Q: The target is the C-terminal oligomerisation domain-containing co-chaperone HscB from flowering plants (Mesangiospermae).

Target sequence: MQLEGAHVDEEQTVSDPELLAEIMEIREAVEEVANPPALQQIQFQVKGSLDHWSKSFENAFKKRKFKEAITSIQRMTYYSRINEEIMRKL

Starting binder: MARRRRLSRRERQREILELYWEAYRLFLRMTRIEDETIEEVREKLRRGGSRREAREQLREMEETLLAIMREAEEIFRRIEELRRQ

Computed backbone of the complex, before any changes:
Amino acid sequence: MQLEGAHVDEEQTVSDPELLAEIMEIREAVEEVANPPALQQIQFQVKGSLDHWSKSFENAFKKRKFKEAITSIQRMTYYSRINEEIMRKL
Amino acid sequence: MARRRRLSRRERQREILELYWEAYRLFLRMTRIEDETIEEVREKLRRGGSRREAREQLREMEETLLAIMREAEEIFRRIEELRRQ
Repeated sequence: MQLEGAHVDEEQTVSDPELLAEIMEIREAVEEVANPPALQQIQFQVKGSLDHWSKSFENAFKKRKFKEAITSIQRMTYYSRINEEIMRKL
Repeated sequence: MARRRRLSRRERQREILELYWEAYRLFLRMTRIEDETIEEVREKLRRGGSRREAREQLREMEETLLAIMREAEEIFRRIEELRRQ
């Protein structure tokens, strides 16, 4: 069931400009690279980030840490979308 | 066989992400139940209500939260299953 939006929004106030810059750089690299070995190298890094944030989400769930859970799943979403783009090009 | 027997790698990743979002919705439900129950108990006690009834209400909340945690564990097991494909 959907939770109160205001409560969720207040816990989502943290912005991470370094993350957004990183995501933009990775997306640009994926767009420009056509070489399969180079794409696979980028994919390896992206999959590592996906693994990290999925474990972070599961831990936050178990420990009932709301802010860490939303942070983790938002990051997973960014990296998962990048990985989908990589898989489409490979 | 008329249907695809296995998800493609992209379909599998998409399903895994959707399962994590489903688990997140369970997490939100647990948070809402906890916040509402605690507020109701605080109001009851502020008005001089029964401490025994407050304790019972908190126990019922705990049982509900545990049931939701079990649902989430099933989701995490499905995620692990998909990762092994």

A: All structures and binding effects here are predictions from computed models, not measurements.

Q: The first variant changes the binder by R14D, W21E and R32Q. R14 forms a salt bridge with target E84, W21 rests against target I73 and hydrogen-bonds to T77, and R32 has no lasting partner. What happens?

A: The modelled interface deteriorates sharply. E21 loses the tryptophan's contacts, D14 puts a negative charge near target E84, and binder Q13 lets go of target S80 and N83. Lost packing and repulsion probably both contribute.

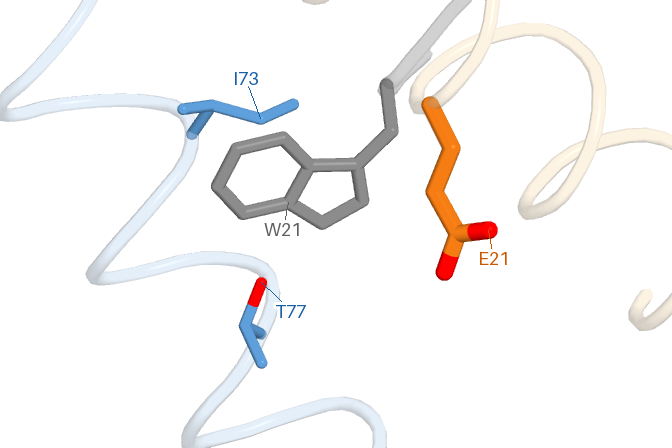
W21E beside target I73 and T77, with the old side chain gray, the new one orange and target residues blue. In every panel, a dashed line is a polar contact in that particular model; the description keeps to bonds found in a majority of the models.

Q: What about R25H, L26E and F76M? Only F76 has steady contacts, with target F57, E58 and F61.

A: The modelled interface deteriorates badly, and the binder has no reliable placement. Flexible methionine may replace a ring poorly beside the target's phenylalanines, though the other changes could contribute.

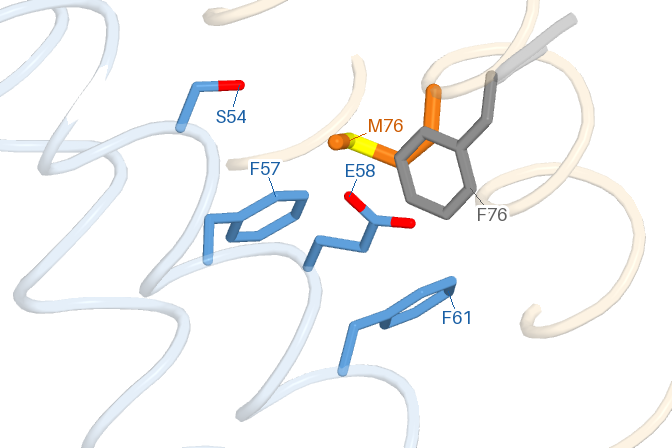
F76M with target S54, F57, E58 and F61.

Q: And R9L, D35Q and F76Y? R9 grazes target M87, D35 is free, and F76 lies against target F57, E58 and F61.

A: The modelled interface improves, making this the best design so far. Y76 keeps the contact with target E58, L9 still grazes M87, and binder L26 gains target F61. Tyrosine's hydroxyl may suit the polar edge of this patch, but no change can be credited alone.

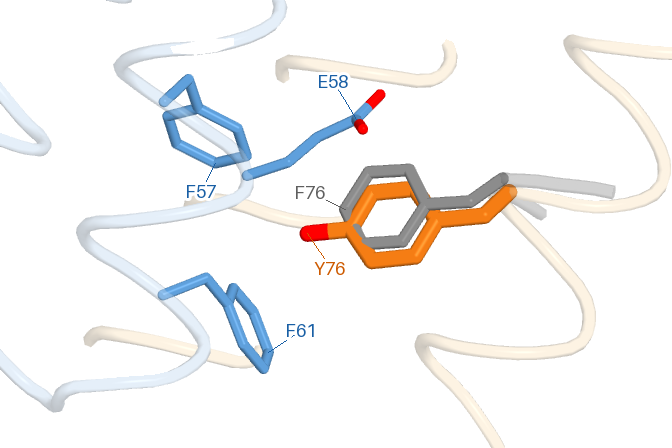
F76Y with target F57, E58 and F61.

Q: Building on that, what do R4G, F27L and M30A do? R4 is free, F27 sits among target F61, R64, K65, F66 and A69, and M30 meets target F61 and R64.

A: They make the modelled interface deteriorate steeply, leaving no dependable binding position. Shrinking two neighbouring hydrophobic side chains plausibly leaves the patch around target F61 underfilled.

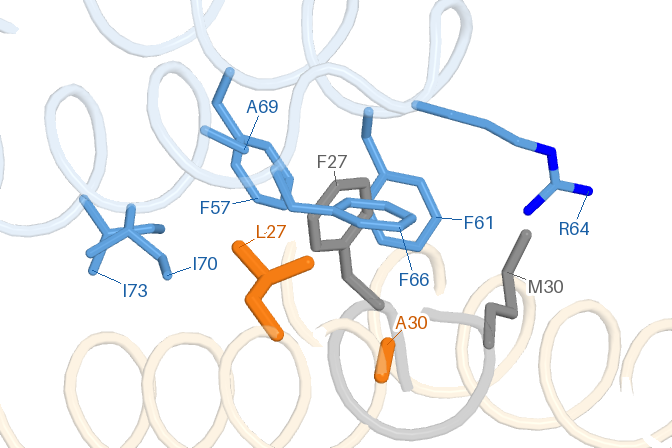
F27L and M30A near target F57, F61, R64, F66 and A69.

Q: Suppose F27L comes with L17M and E80L. Besides F27's contacts, L17 covers target M76, T77 and S80, while E80 has no partner.

A: The modelled interface deteriorates. The binder shifts, with L27 against target F66 and I70 but off F61, and M17 off T77. Despite new contacts elsewhere, leucine seems unable to span the patch as the ring does.

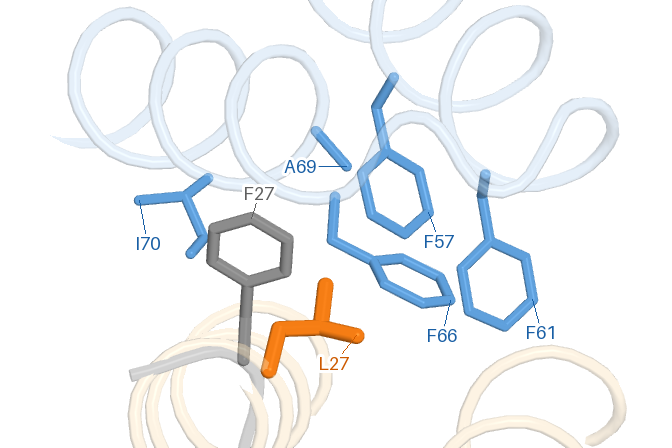
F27L with target F57, F61, F66, A69 and I70, the old binder overlaid on the new pose.

Q: What if F27L, in that patch around target F61, is paired with Q35D, where Q35 has no partner?

A: A large deterioration of the modelled interface follows, with the docking uncertain. Aspartate merely restores the starting residue at 35, so losing the ring is the likelier cause.

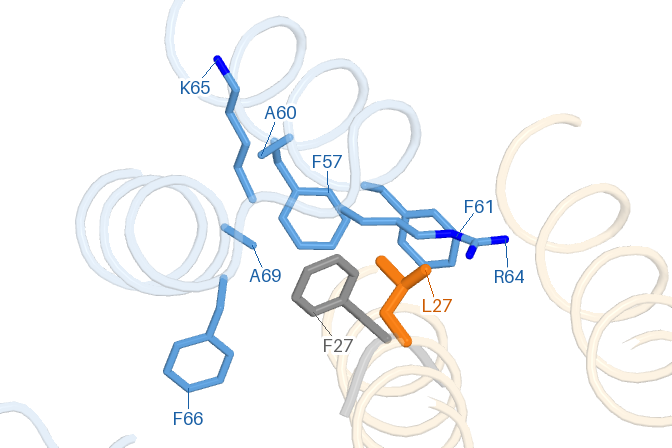
F27L overlaid on the earlier pose, near target F57, F61, R64, F66 and A69.

Q: How about R14Q, E34F and Y76V? R14 and E34 form salt bridges with target E84 and R64 respectively, and Y76 leans on target E58.

A: The modelled interface deteriorates heavily, and no convincing arrangement emerges. Both bridges become impossible and valine lacks the ring's reach; any of these losses could matter.

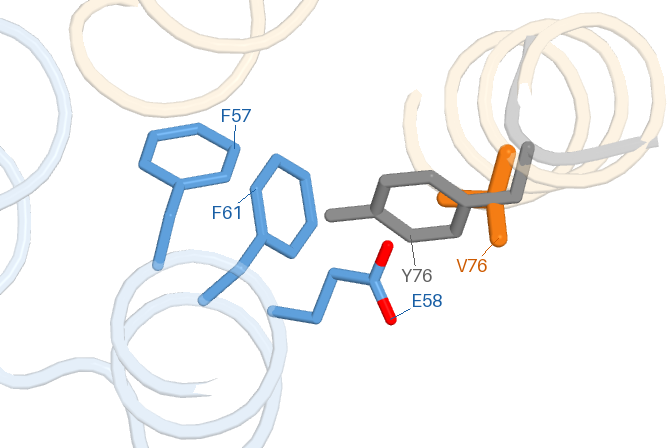
Y76V overlaid on the earlier pose, with target F57, E58 and F61.

Q: Next are W21V, Y24I and L65Y. W21 engages target I73 and T77, Y24 covers target F57, I70 and I73, and L65 brushes target R64.

A: Here the modelled interface deteriorates greatly, with no settled position for the binder. Short, branched side chains probably cover this surface less well, and valine cannot supply the hydrogen bond to target T77.

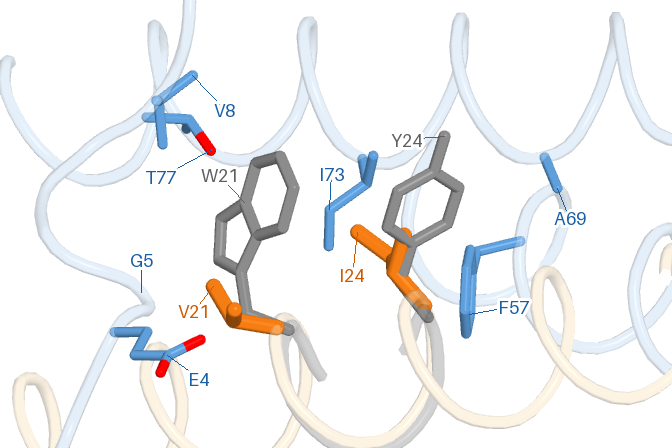
Y24I and W21V overlaid on the earlier pose, near target F57, A69, I73 and T77.

Q: What comes of R10F, R25Y and Y76I? R10 lies against target M87 and the like-charged R88, R25 is free, and Y76 meets target E58.

A: The modelled interface deteriorates severely, and the placement is unreliable. Removing a repulsion at position 10 does not save it. Methionine, valine and isoleucine at binder position 76 have all accompanied such losses, suggesting a preference for a ring.

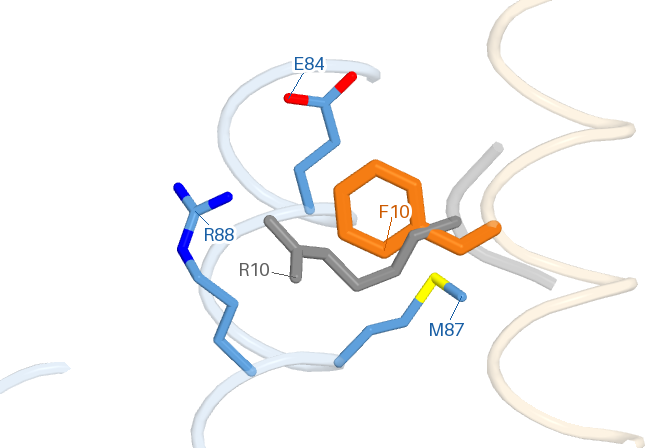
R10F with target E84, M87 and R88.

Q: And L9F, R25L and F27R? L9 skims target M87, R25 is free, and F27 occupies the patch around target F61 and F66.

A: Again the modelled interface deteriorates sharply, without a trustworthy docking. Arginine would bring charge into a largely hydrophobic site near target R64, a likely though unisolated cause.

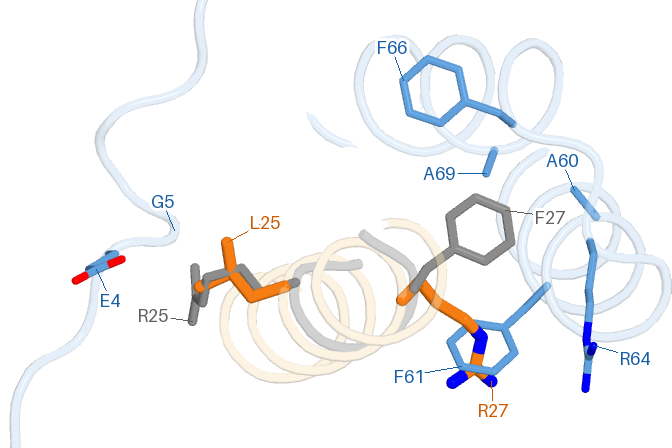
F27R and R25L overlaid on the earlier pose, near target F61, R64, F66 and A69.

Q: Consider L17M, Y24E and L66D. L17 touches target M76, T77 and S80, Y24 touches target F57, I70 and I73, and L66 has no partner.

A: The modelled interface improves, and this becomes the best design so far. The binder repositions: D66 forms a salt bridge with target R64, M17 keeps the leucine's partners, and E24 lies along target I70 and I73. Binder F27 gains target F57 and I70, while Q13 loses its hydrogen bonds to target S80. The new bridge and better-seated ring may together outweigh losing the tyrosine.

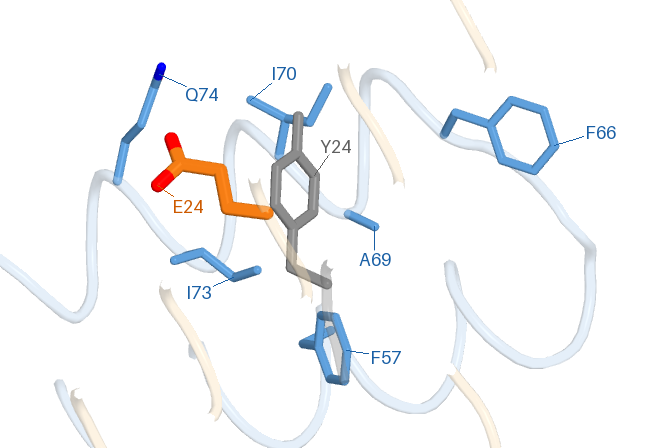
Y24E with target F57, I70, I73 and Q74.

Q: From there, what do M30A and Q35D do? M30 now rests on target F66, and Q35 just reaches target K67.

A: They improve the modelled interface, giving a new best design so far. A30 still meets target F66, and D35 only brushes K67. Binder T31 gains both, and binder L65 gains target F66. With F27 retained and the binder repositioned, alanine may let the helices settle closer. Both changes appeared earlier in poorer variants containing F27L, so context matters.

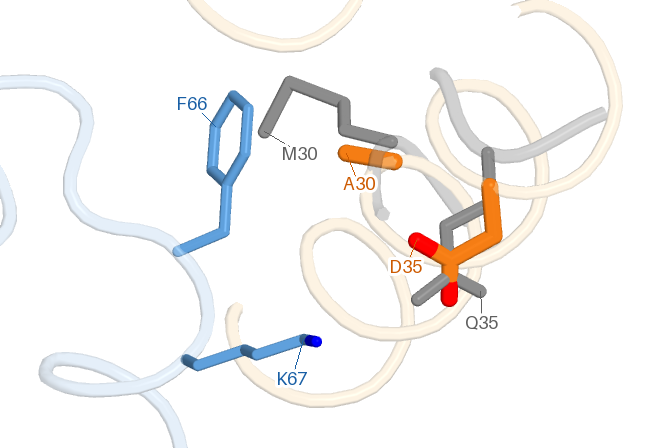
M30A and Q35D with target F66 and K67.

Q: What about R3P, W21H and F27L? R3 is free, W21 contacts and hydrogen-bonds to target T77, and F27 now spans target F57, F61, F66, A69 and I70.

A: The modelled interface deteriorates. H21 only grazes target T77 and R81, and L27 loses F61 and F66. Binder Q13 regains its bonds to target S80, apparently too little to offset the smaller side chains.

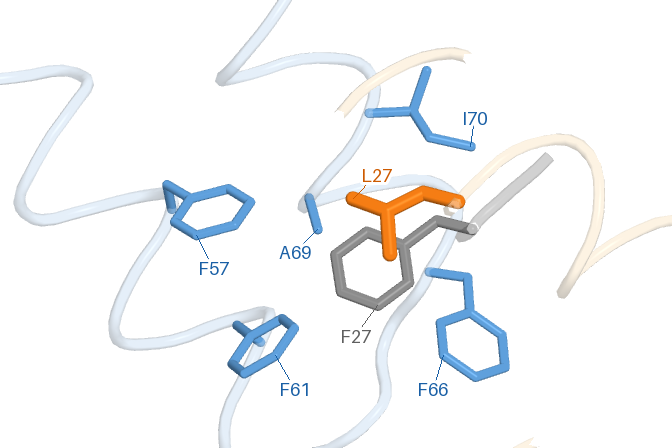
F27L with target F57, F61, F66, A69 and I70.

Q: Suppose W21H and F27L, at those same sites, come instead with E18R, where E18 has no partner?

A: This too makes the modelled interface deteriorate. R18 finds no partner either, H21 loses the bond to target T77, and L27 keeps F61 but loses F66. The shared pair looks responsible.

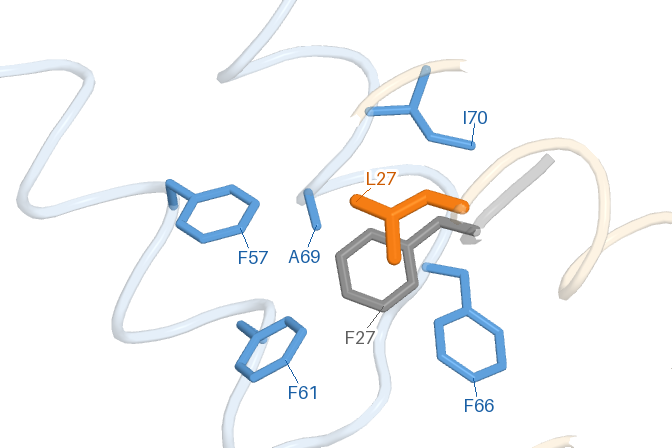
F27L among target F57, F61, F66, A69 and I70.

Q: And W21H and F27L alone, replacing the rings against target T77 and the F66 patch?

A: The modelled interface still deteriorates, so the pair suffices, though their shares remain unknown. Their contacts weaken as before, while binder M17 loses target M76 and binder Y20 loses target F57. The large rings may help seat the whole helix.

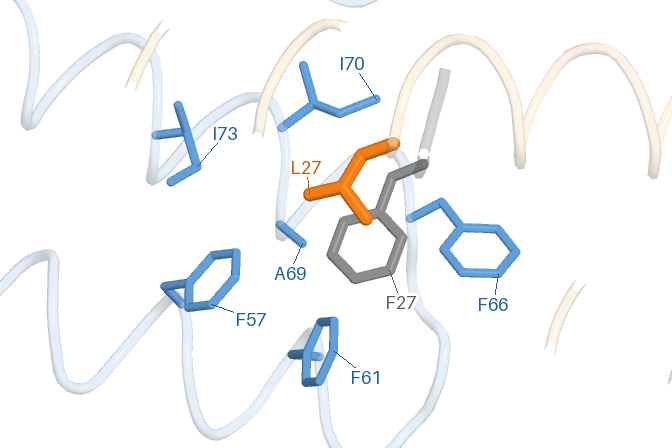
F27L with target F57, F61, F66, A69, I70 and I73.

Q: What of R5Q, W21H and T31A? R5 is free, W21 bonds to target T77, and T31 touches target F66 and K67.

A: The modelled interface deteriorates by a wide margin. H21 touches target T77 without the hydrogen bond, and A31 keeps only K67. Both losses may matter, but the contacts hardly explain so large a drop.

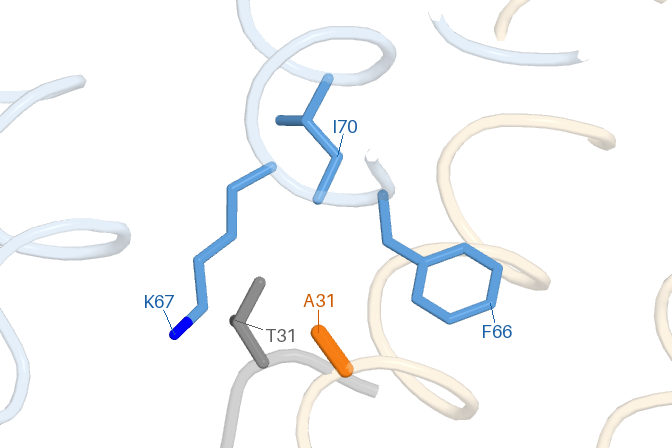
T31A with target F66, K67 and I70.

Q: How do Q13S, E34D and R83N fare? Q13 brushes target N83 and M87, E34 lies against target F66, and R83 skims target S54 and M76.

A: The modelled interface deteriorates drastically, leaving the binder's position uncertain. All three side chains shorten, but their modest contacts offer no clear explanation.

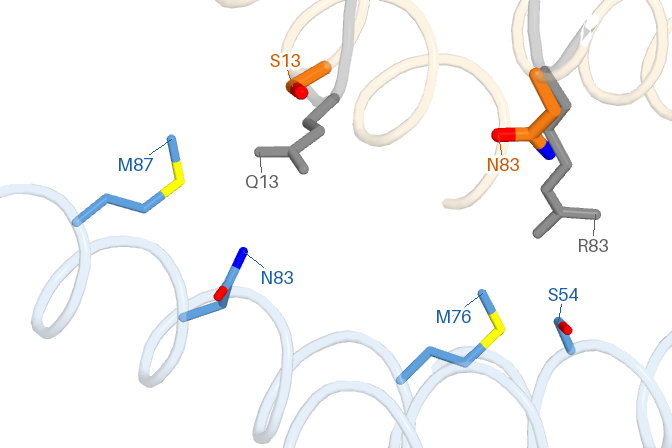
Q13S and R83N overlaid on the earlier pose, with target S54, M76, N83 and M87.

Q: And L9I, R14P and E34D? L9 grazes target M87, R14 now has no partner, and E34 meets target F66.

A: The result is a deterioration of the modelled interface. I9 and D34 lose touch with the target, and binder T31 also loses target F66. Aspartate is probably too short, and proline may disturb the helix.

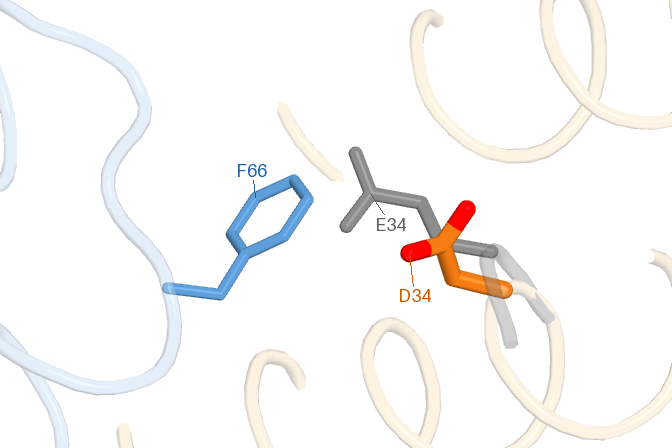
E34D with target F66.

Q: What about A23E, M69W and R83E? A23 lightly touches target F57 and I73, M69 sits against target F61, R64 and F66, and R83 skims target S54 and M76.

A: The modelled interface deteriorates. W69 keeps the same partners, E23 meets target F57, and E83 just reaches S54. Binder E62 loses its salt bridge with target R64, and binder E34 loses target F66. Tryptophan may crowd this corner, and charge beside F57 may also cost.

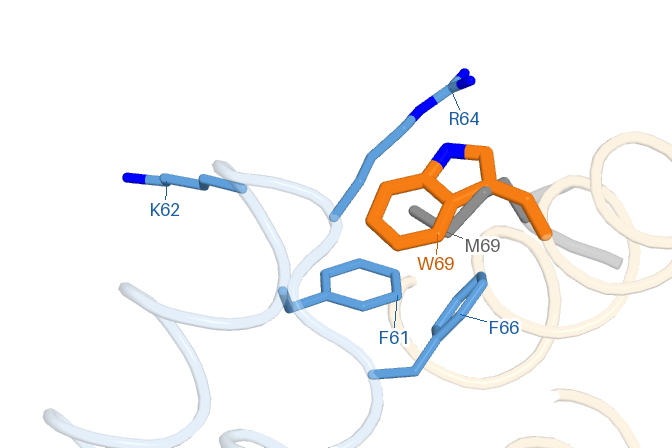
M69W with target F61, K62, R64 and F66.

Q: Which design is best overall?

A: The one carrying R9L, L17M, Y24E, M30A, L66D and F76Y, with position 35 back at aspartate. Its modelled interface improves greatly on the start and is predicted with confidence.

Final binder: MARRRRLSLRERQREIMELYWEAERLFLRATRIEDETIEEVREKLRRGGSRREAREQLREMEETLDAIMREAEEIYRRIEELRRQ

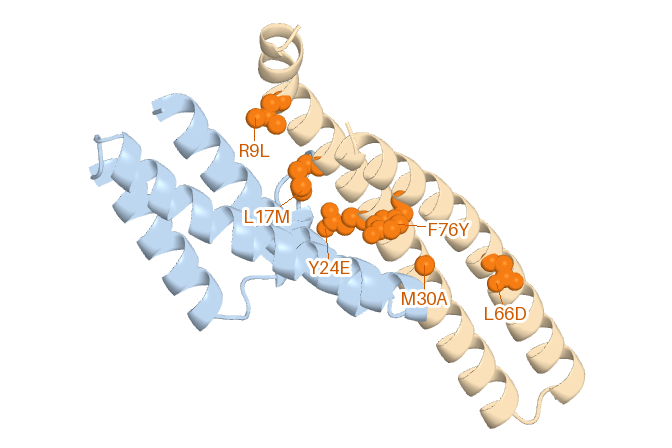
The whole final complex, target pale blue and binder pale orange, with side chains that differ from the start as orange spheres.

Q: What does this target want from a binder?

A: The predictions favor hydrophobic coverage of target F57, F61, F66, I70 and I73, with polar partners at the edges. On the binder, that means aromatic rings at F27, central to the patch, at Y20, against target F57, I73 and M76, and at W21 and Y76, which hydrogen-bond to target T77 and E58.

Binder M17 covers target M76, T77 and S80, while binder A30, T31, E34, L65 and M69 surround target F66. Acidic binder E62 and D66 pair with target R64, and binder E24 hydrogen-bonds to target Q74.

The predictions disfavor replacing the rings at binder positions 21, 27 and 76 with smaller, aliphatic or charged residues, shortening 31 or 34, and adding bulk at 69. Since the changes came in groups, these preferences are inferences, best supported where they recur.